Reading a minibinder interface on an HD domain protein of the cyanamide hydratase family

The target is an HD domain protein of the cyanamide hydratase family from Hyphomicrobiales, and the sequence used here may be one domain of a longer protein. HD domains are named for conserved histidine and aspartate residues that typically hold metal ions.

Target sequence: MTLITRLPSAPDSTIAQAATSFLTEVSAPVMVHHCHRSFLFAELLGEKTGRRADKEALYIGALFHDLGLDHATEGEEPFEVRGGNAAETFLLARGADSRLASSVNTAISLHTDLASADHDLPEVALLHMGAMVDVVGMRIDEIPTKTLERILEEHPRSGCKSHLKNLLNAEALRHPTSNIATALRDLDLDSLIDQAPFDS

The binder is an 85-residue helical minibinder, which began as follows.

Starting binder sequence: QSLRGKLRAYLEAFVFLLKQLLLHTDDKEEFERKAEKYRRFFVRRSRAAAAEALASGSDPFAEEAFERIEAFLEEFQKRFERKVR

This is the structural model for those sequences.
Amino acid sequence: MTLITRLPSAPDSTIAQAATSFLTEVSAPVMVHHCHRSFLFAELLGEKTGRRADKEALYIGALFHDLGLDHATEGEEPFEVRGGNAAETFLLARGADSRLASSVNTAISLHTDLASADHDLPEVALLHMGAMVDVVGMRIDEIPTKTLERILEEHPRSGCKSHLKNLLNAEALRHPTSNIATALRDLDLDSLIDQAPFDS
Amino acid sequence: QSLRGKLRAYLEAFVFLLKQLLLHTDDKEEFERKAEKYRRFFVRRSRAAAAEALASGSDPFAEEAFERIEAFLEEFQKRFERKVR
Repeated sequence: MTLITRLPSAPDSTIAQAATSFLTEVSAPVMVHHCHRSFLFAELLGEKTGRRADKEALYIGALFHDLGLDHATEGEEPFEVRGGNAAETFLLARGADSRLASSVNTAISLHTDLASADHDLPEVALLHMGAMVDVVGMRIDEIPTKTLERILEEHPRSGCKSHLKNLLNAEALRHPTSNIATALRDLDLDSLIDQAPFDS
Repeated sequence: QSLRGKLRAYLEAFVFLLKQLLLHTDDKEEFERKAEKYRRFFVRRSRAAAAEALASGSDPFAEEAFERIEAFLEEFQKRFERKVR
């Protein structure tokens, strides 16, 4: 009998639990699941490559990485910068260490940059890569098949492709020089999302 | 973040895009048009990164990156031709 591979666990801290509760309260279930899958993919890629991030930074970064996409949609900065700032504000207001808050802000602010995949800070690189697995399927072949099936059972897609395309296209209209606008225009991001090897 | 790291990340993204084209495009003109669009994008990003690094006492890996981009484009064009034959 082969033991079923266990999924990476959430951090056991009060601040991580607060982040989970906040995300679940303010975001649609499809987005909540996307953020959790992004964390799980990021952790698995980190294990595979020997690049281990602080789990709390990576978890909270993954949970909050799209806050600027579906809530704080107004502002002069692109959504990843607005989301990073919102996450930092959340953490500082709840007494988190300033290094944690700054690390989370940096990871979120850079997560749409293609150069981030090889960033020196593991939380930056892994958040970027984990989100890319979920959005376009990049590196999905590095995730064991049974583990991927369990991730999708625990965190269903529920129309994630359509949901993300709508939000990302709206963001590109607000910020036509942003990384997301560039990806939509120059790298065919809509097609990449549609082609990702997920049913929804 | 080092020049070498940026160039490595860009190459990985380029290869991913070529894989998606190979899997999802059977039309020769579409394949060639999009592959060239992606090549131009990543050459441009790699040149900008290399120019920035040169001003700061730069890393010599830029020439290798350009050669690898061209080599992968050639490899995927050959794979496309075999697929549609």

The site on the target combines greasy and charged surface. L114, M132, V136, M138, L187 and L192 supply the greasy part. Around them lie the acids D118, D186 and D188 and the bases R139 and R185. The binder covers this site with its first two helices. From helix 1, A13 touched L114, F16 lay against V136, G137 and M138, and L17 met L192, while R8 and E12 formed salt bridges with D118 and R139. From helix 2, F41 sat against T182, D186 and L187, K37 paired with D188, and Y38 touched L187 and D188.

Structures and outcomes alike are computed, not measured, and the predicted effects on binding may be mistaken. Each trial applied its swaps to the running best, which changed only when the new version was predicted to bind better.

Trial 1 combined E12V and H24D on helix 1 with F41R on helix 2. The trio was predicted to be strongly deleterious, so the starting design remained the running best. Before the swaps, E12 paired with R139, H24 touched the target's Q195, and F41 lay against T182, D186 and L187. The variant's pose was too uncertain to show what replaced those contacts. One likely factor is that V12 has no charge to offer R139, but the three swaps cannot be separated.

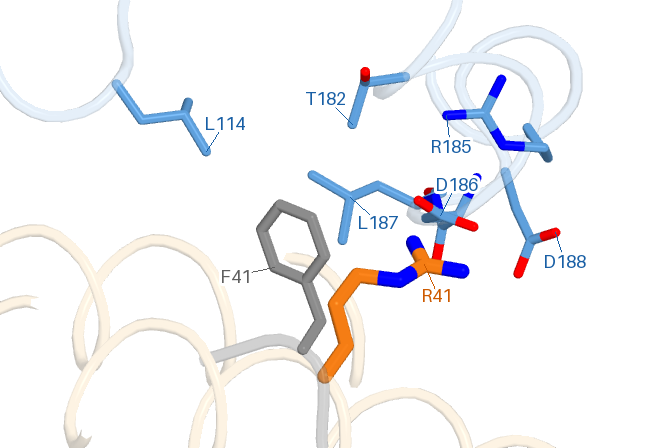
Swap F41R, with the old side chain in gray, the new one in orange and target residues including T182, D186 and L187 in blue, the variant being laid onto the earlier design's pose. These views use one predicted model apiece and draw its polar contacts as dashes; a bond that most other predictions lack is treated as absent in the text.

Trial 2 brought together Q1M at the start of the chain, L17A on helix 1 and Y38F on helix 2. Predicted affinity was essentially unchanged, and the running best stayed as it was. M1 still touched A115 and H119 but lost the side-chain hydrogen bonds Q1 had made to the backbone of A115 and D118. A17 no longer reached L192. F38 kept its contacts with L187 and D188 without the hydrogen bond to D188. A new salt bridge from the binder's K34 to D188 may have made up for some of this.

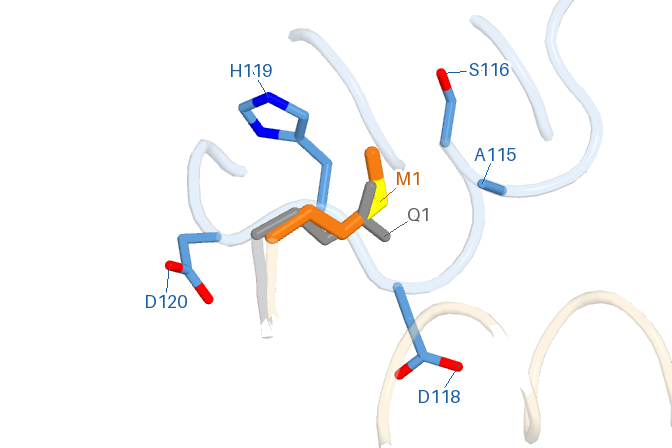
Swap Q1M beside target residues A115, S116, D118, H119 and D120.

Trial 3 paired two helix 1 swaps, A13F and H24G. Together they were predicted to boost binding, and the pair became the new running best. A13 had touched only L114, whereas F13 reached L114, M132, M138 and L192. G24 kept only a slight contact with Q195, although the backbone of the binder's Q20 now hydrogen-bonded to that residue. The larger greasy surface of phenylalanine suits this part of the target and is a plausible reason for the gain, but the trial did not test it apart from H24G.

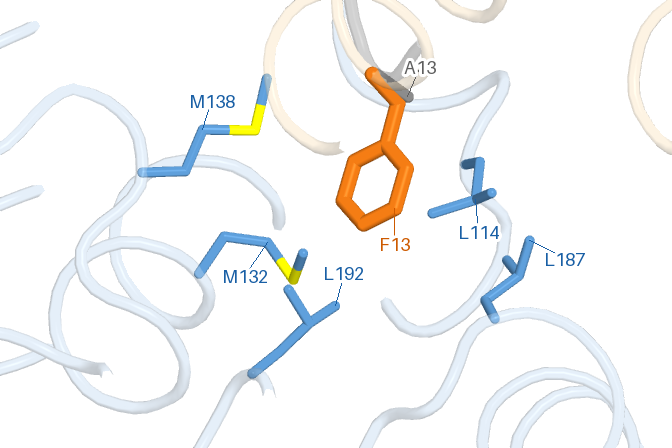
Swap A13F beside target residues L114, M132, M138, L187 and L192.

Trial 4 tried G24H, which restored the original histidine, along with E67R on helix 3. This version was expected to be a weaker binder, and the running best was kept. H24 regained its contact with Q195, while the Q20 backbone bond to the same residue disappeared. Position 67 had no steady contact with the target before or after. The contacts don't settle which swap was responsible, or why.

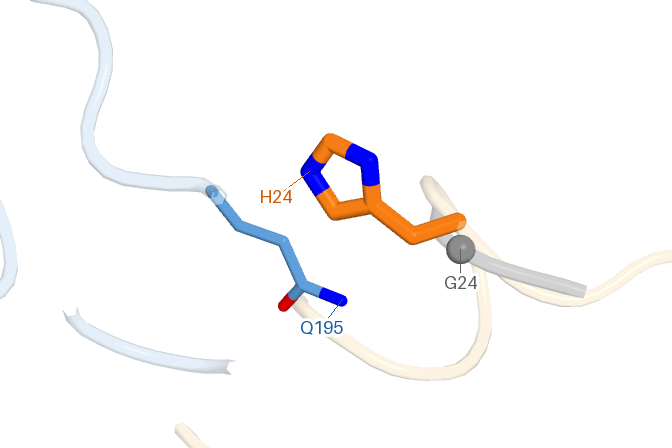
Swap G24H beside target residue Q195.

Trial 5 used F13A and G24H, returning both positions to their starting residues, and added A55S on helix 2. The prediction was neutral, so nothing was carried forward. A13 kept L114 but gave up M132, M138 and L192. H24 touched Q195 again, and the Q20 backbone bond was lost. Residue 55 made no steady contact in either form. The contacts don't explain why losing so much greasy surface at position 13 cost so little here, and this leaves the value of F13 less certain.

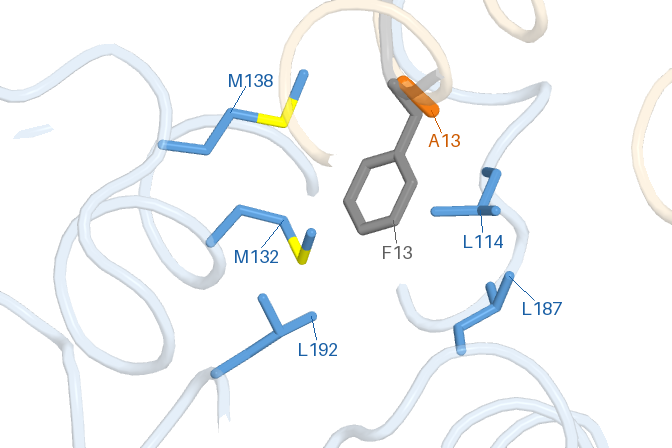
Swap F13A beside target residues L114, M132, M138, L187 and L192.

Trial 6 changed K6R and A9V on helix 1 and F41L on helix 2. The combination was predicted to impair binding, and the running best stood. R6 made only slight contact with A115 and D118, and V9 moved from A115 to A117 and D118. L41 held on to L187 but lost T182 and D186. Nearby, Q1 lost its hydrogen bond to the backbone of D118. Leucine is smaller than phenylalanine and has no aromatic ring, which may account for part of the loss, though the other two swaps could also have contributed.

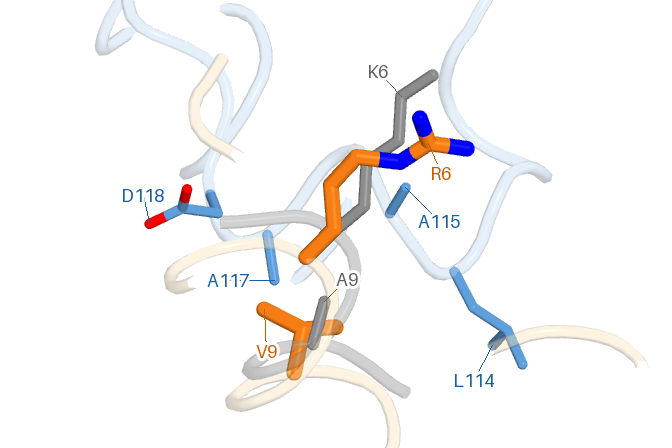
Swaps A9V and K6R beside target residues L114, A115, A117 and D118.

Trial 7 joined Q20L on helix 1 to K37Y on helix 2. Predicted affinity fell, and the running best was retained. L20 had only a faint hold on L192 and Q195. Y37 gained a side-chain hydrogen bond to the backbone of D186 but gave up the salt bridge that K37 had made with D188, and neighboring Y38 lost its contacts with D188 too. Tyrosine carries no positive charge to answer that acid, a likely part of the cost.

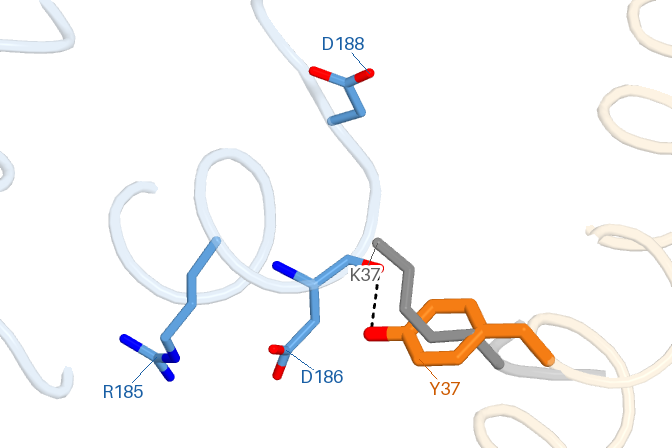
Swap K37Y beside target residues R185, D186 and D188.

Trial 8 tested G24H again, this time with F61Q in a loop and F76Y on helix 3. The set was predicted to be beneficial and became the running best, now carrying F13, H24, Q61 and Y76. H24 once more lay against Q195, and the Q20 backbone bond was lost. Neither 61 nor 76 had a steady contact with the target before or after. Both of those swaps add polarity away from the interface, but the contacts don't show why the set should do better.

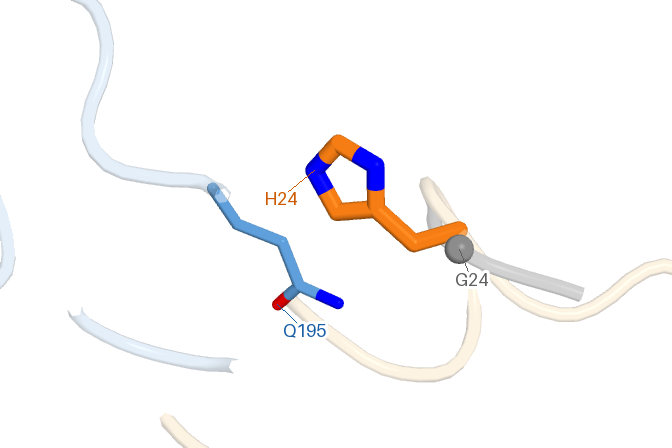
Swap G24H beside target residue Q195, in the trial that also carried F61Q and F76Y.

Trial 9 made three swaps on helix 1: K6L, R8Y and L17W. They were predicted to be neutral as a group, and the running best did not change. Y8 lost all steady contact, including the salt bridge R8 had made with D118. L6 still touched A115. W17 reached M132 and L187 as well as L192, and its side chain hydrogen-bonded to the backbone of L187. The extra surface of the large tryptophan may have offset the lost charge pair.

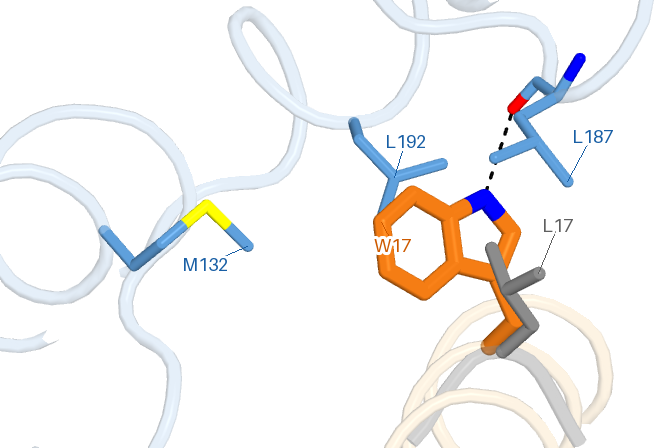
Swap L17W beside target residues M132, L187 and L192.

Trial 10 put together F16Q and H24S on helix 1 and Y38H on helix 2. The result was expected to be a much weaker binder, and the running best remained. F16 had rested against V136, M138 and L192. Q16 kept only M138, though its side chain gained a hydrogen bond to the backbone of R139. S24 still met Q195, while H38 kept L187 but lost D188. A polar side chain in place of an aromatic one suits a greasy patch poorly, which may explain part of the drop.

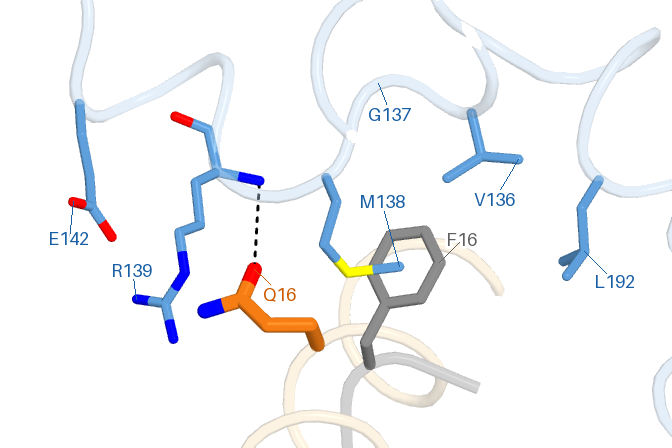
Swap F16Q beside target residues including V136, G137, M138, R139 and L192.

Trial 11 combined F13Y on helix 1 with Y38F and V43I on helix 2. No real change in binding was predicted, and the running best held. Y13 kept L114, M132 and M138, lost L192, and gained contact and a hydrogen bond with the target's H128. F38 still touched L187 and D188 but no longer hydrogen-bonded to D188. Residue 43 had no steady contact either way. The bond gained at 13 may have balanced the one lost at 38.

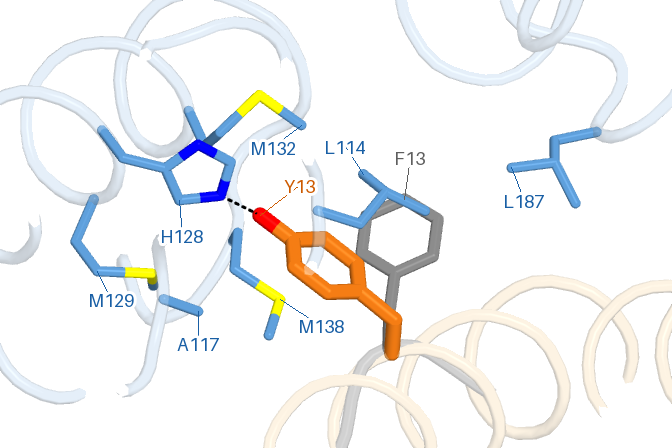
Swap F13Y beside target residues including L114, H128, M132 and M138.

Trial 12 used F13Y again, now with F41L. This pair was predicted to be strongly deleterious and was not kept. Y13 made the same contacts as in trial 11, including the hydrogen bond to H128. L41 lost T182 and had only a loose hold on D186 and L187. Since F13Y had been part of a neutral set one trial earlier, suspicion falls on F41L, where the smaller side chain fills less space.

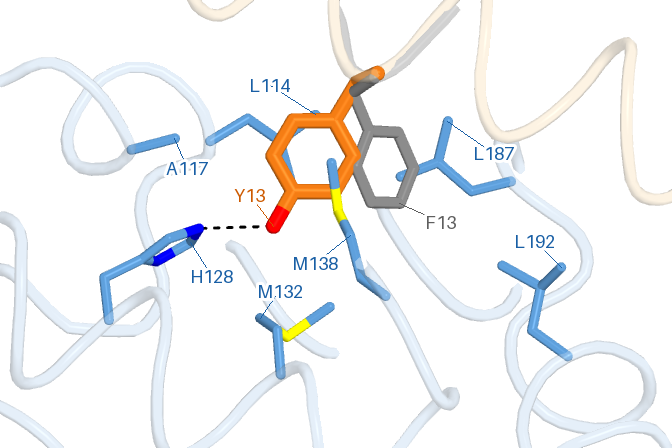
Swap F13Y, in the trial that also carried F41L, beside target residues including L114, H128, M132 and M138.

Trial 13 tried F13H, K37R and F41N. Binding was predicted to diminish sharply, and the running best stayed in place. H13 kept L114 but lost M132, M138 and L192. R37 preserved the salt bridge with D188. N41 touched only L187, and neighboring F42 lost its contacts with L114 and L187. Two aromatic side chains had given way to more polar ones on greasy surface, a reasonable explanation, though their shares can't be divided.

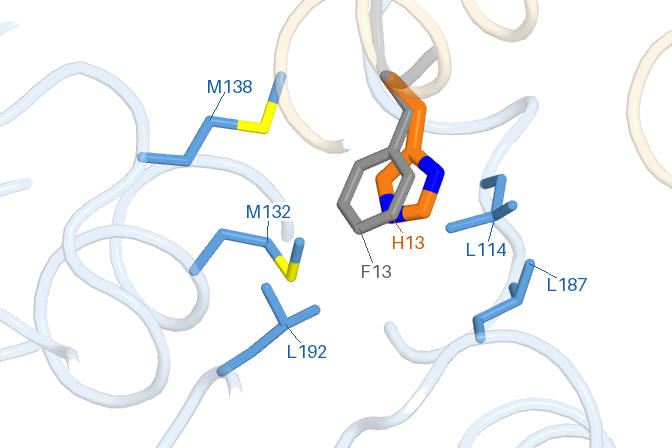
Swap F13H beside target residues L114, M132, M138, L187 and L192.

Trial 14 paired L17A on helix 1 with K37R on helix 2. The prediction was neutral, so the running best was unchanged. A17 lost L192, as it had in trial 2. R37 kept the salt bridge with D188 and added a side-chain hydrogen bond to the backbone of D186. Arginine keeps the positive charge of lysine, which probably explains why this position tolerated the swap.

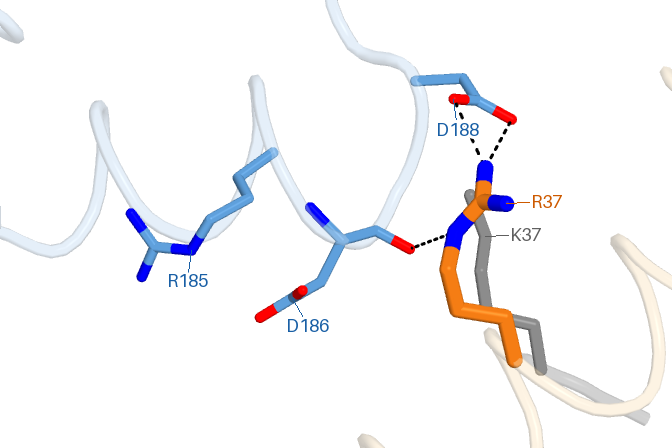
Swap K37R beside target residues R185, D186 and D188.

Trial 15 changed F16T and L17N on helix 1 and Y38F on helix 2. The trio was predicted to be a far weaker binder and was set aside. T16 had only a faint contact with M138, having lost V136 and L192. N17 touched L187 and L192 lightly, and F38 kept both its neighbors but not the hydrogen bond. Y38F had twice appeared in neutral sets, so the smaller, more polar side chains at 16 and 17 are the likelier cause.

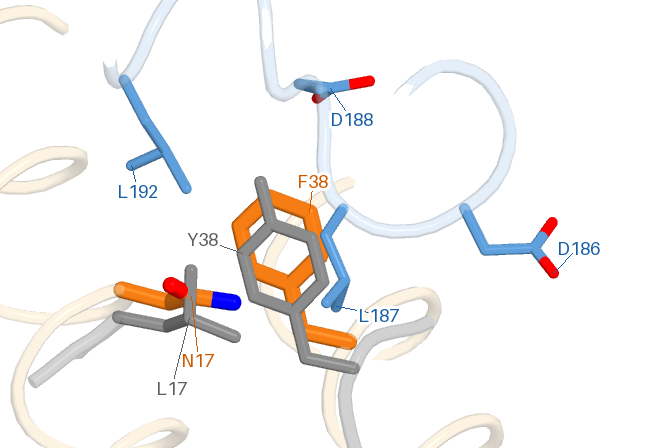
Swaps Y38F and L17N beside target residues D186, L187, D188 and L192.

The overall best is therefore the design from trial 8, which differs from the start by A13F, F61Q and F76Y, with H24 back in its original form. It is predicted to bind far more strongly than the starting design.

Final binder sequence: QSLRGKLRAYLEFFVFLLKQLLLHTDDKEEFERKAEKYRRFFVRRSRAAAAEALASGSDPQAEEAFERIEAFLEEYQKRFERKVR

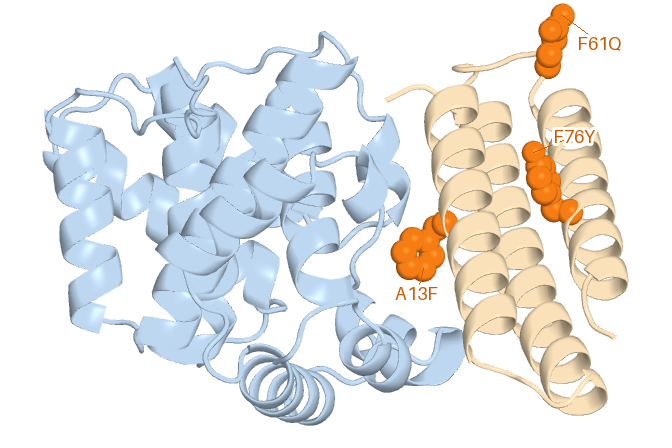
The whole final complex, with the target in pale blue, the binder in pale orange and the side chains changed from the start, F13, Q61 and Y76, as orange spheres.

Taken together, the predictions favor a binder that sets aromatic side chains against the target's greasy surface and places charges opposite its acids and bases. The clearest case is position 41, facing T182, D186 and L187: every set that replaced F41, whether with arginine, leucine or asparagine, was predicted to be worse. Position 16, facing V136, M138 and L192, also seems to need phenylalanine, since both sets with a polar residue there fell far, though other swaps came with them. At position 13, a large aromatic that reaches M132 and M138 looks useful. Tyrosine may serve as well as phenylalanine, but the neutral return to alanine keeps this open.

Position 37 is best kept positive to face D188, with lysine or arginine. At 38, an aromatic ring against L187 appears to be enough, as the hydrogen bond to D188 seemed dispensable. Position 17 is forgiving, with alanine and tryptophan both found in neutral sets. E12 facing R139 and R8 facing D118 are sensible charge pairs, but E12 was never tested alone, and losing R8 was tolerated alongside L17W. Position 24 remains unsettled. What to avoid, above all, is a small or polar side chain at 41 or 16, or the loss of positive charge at 37.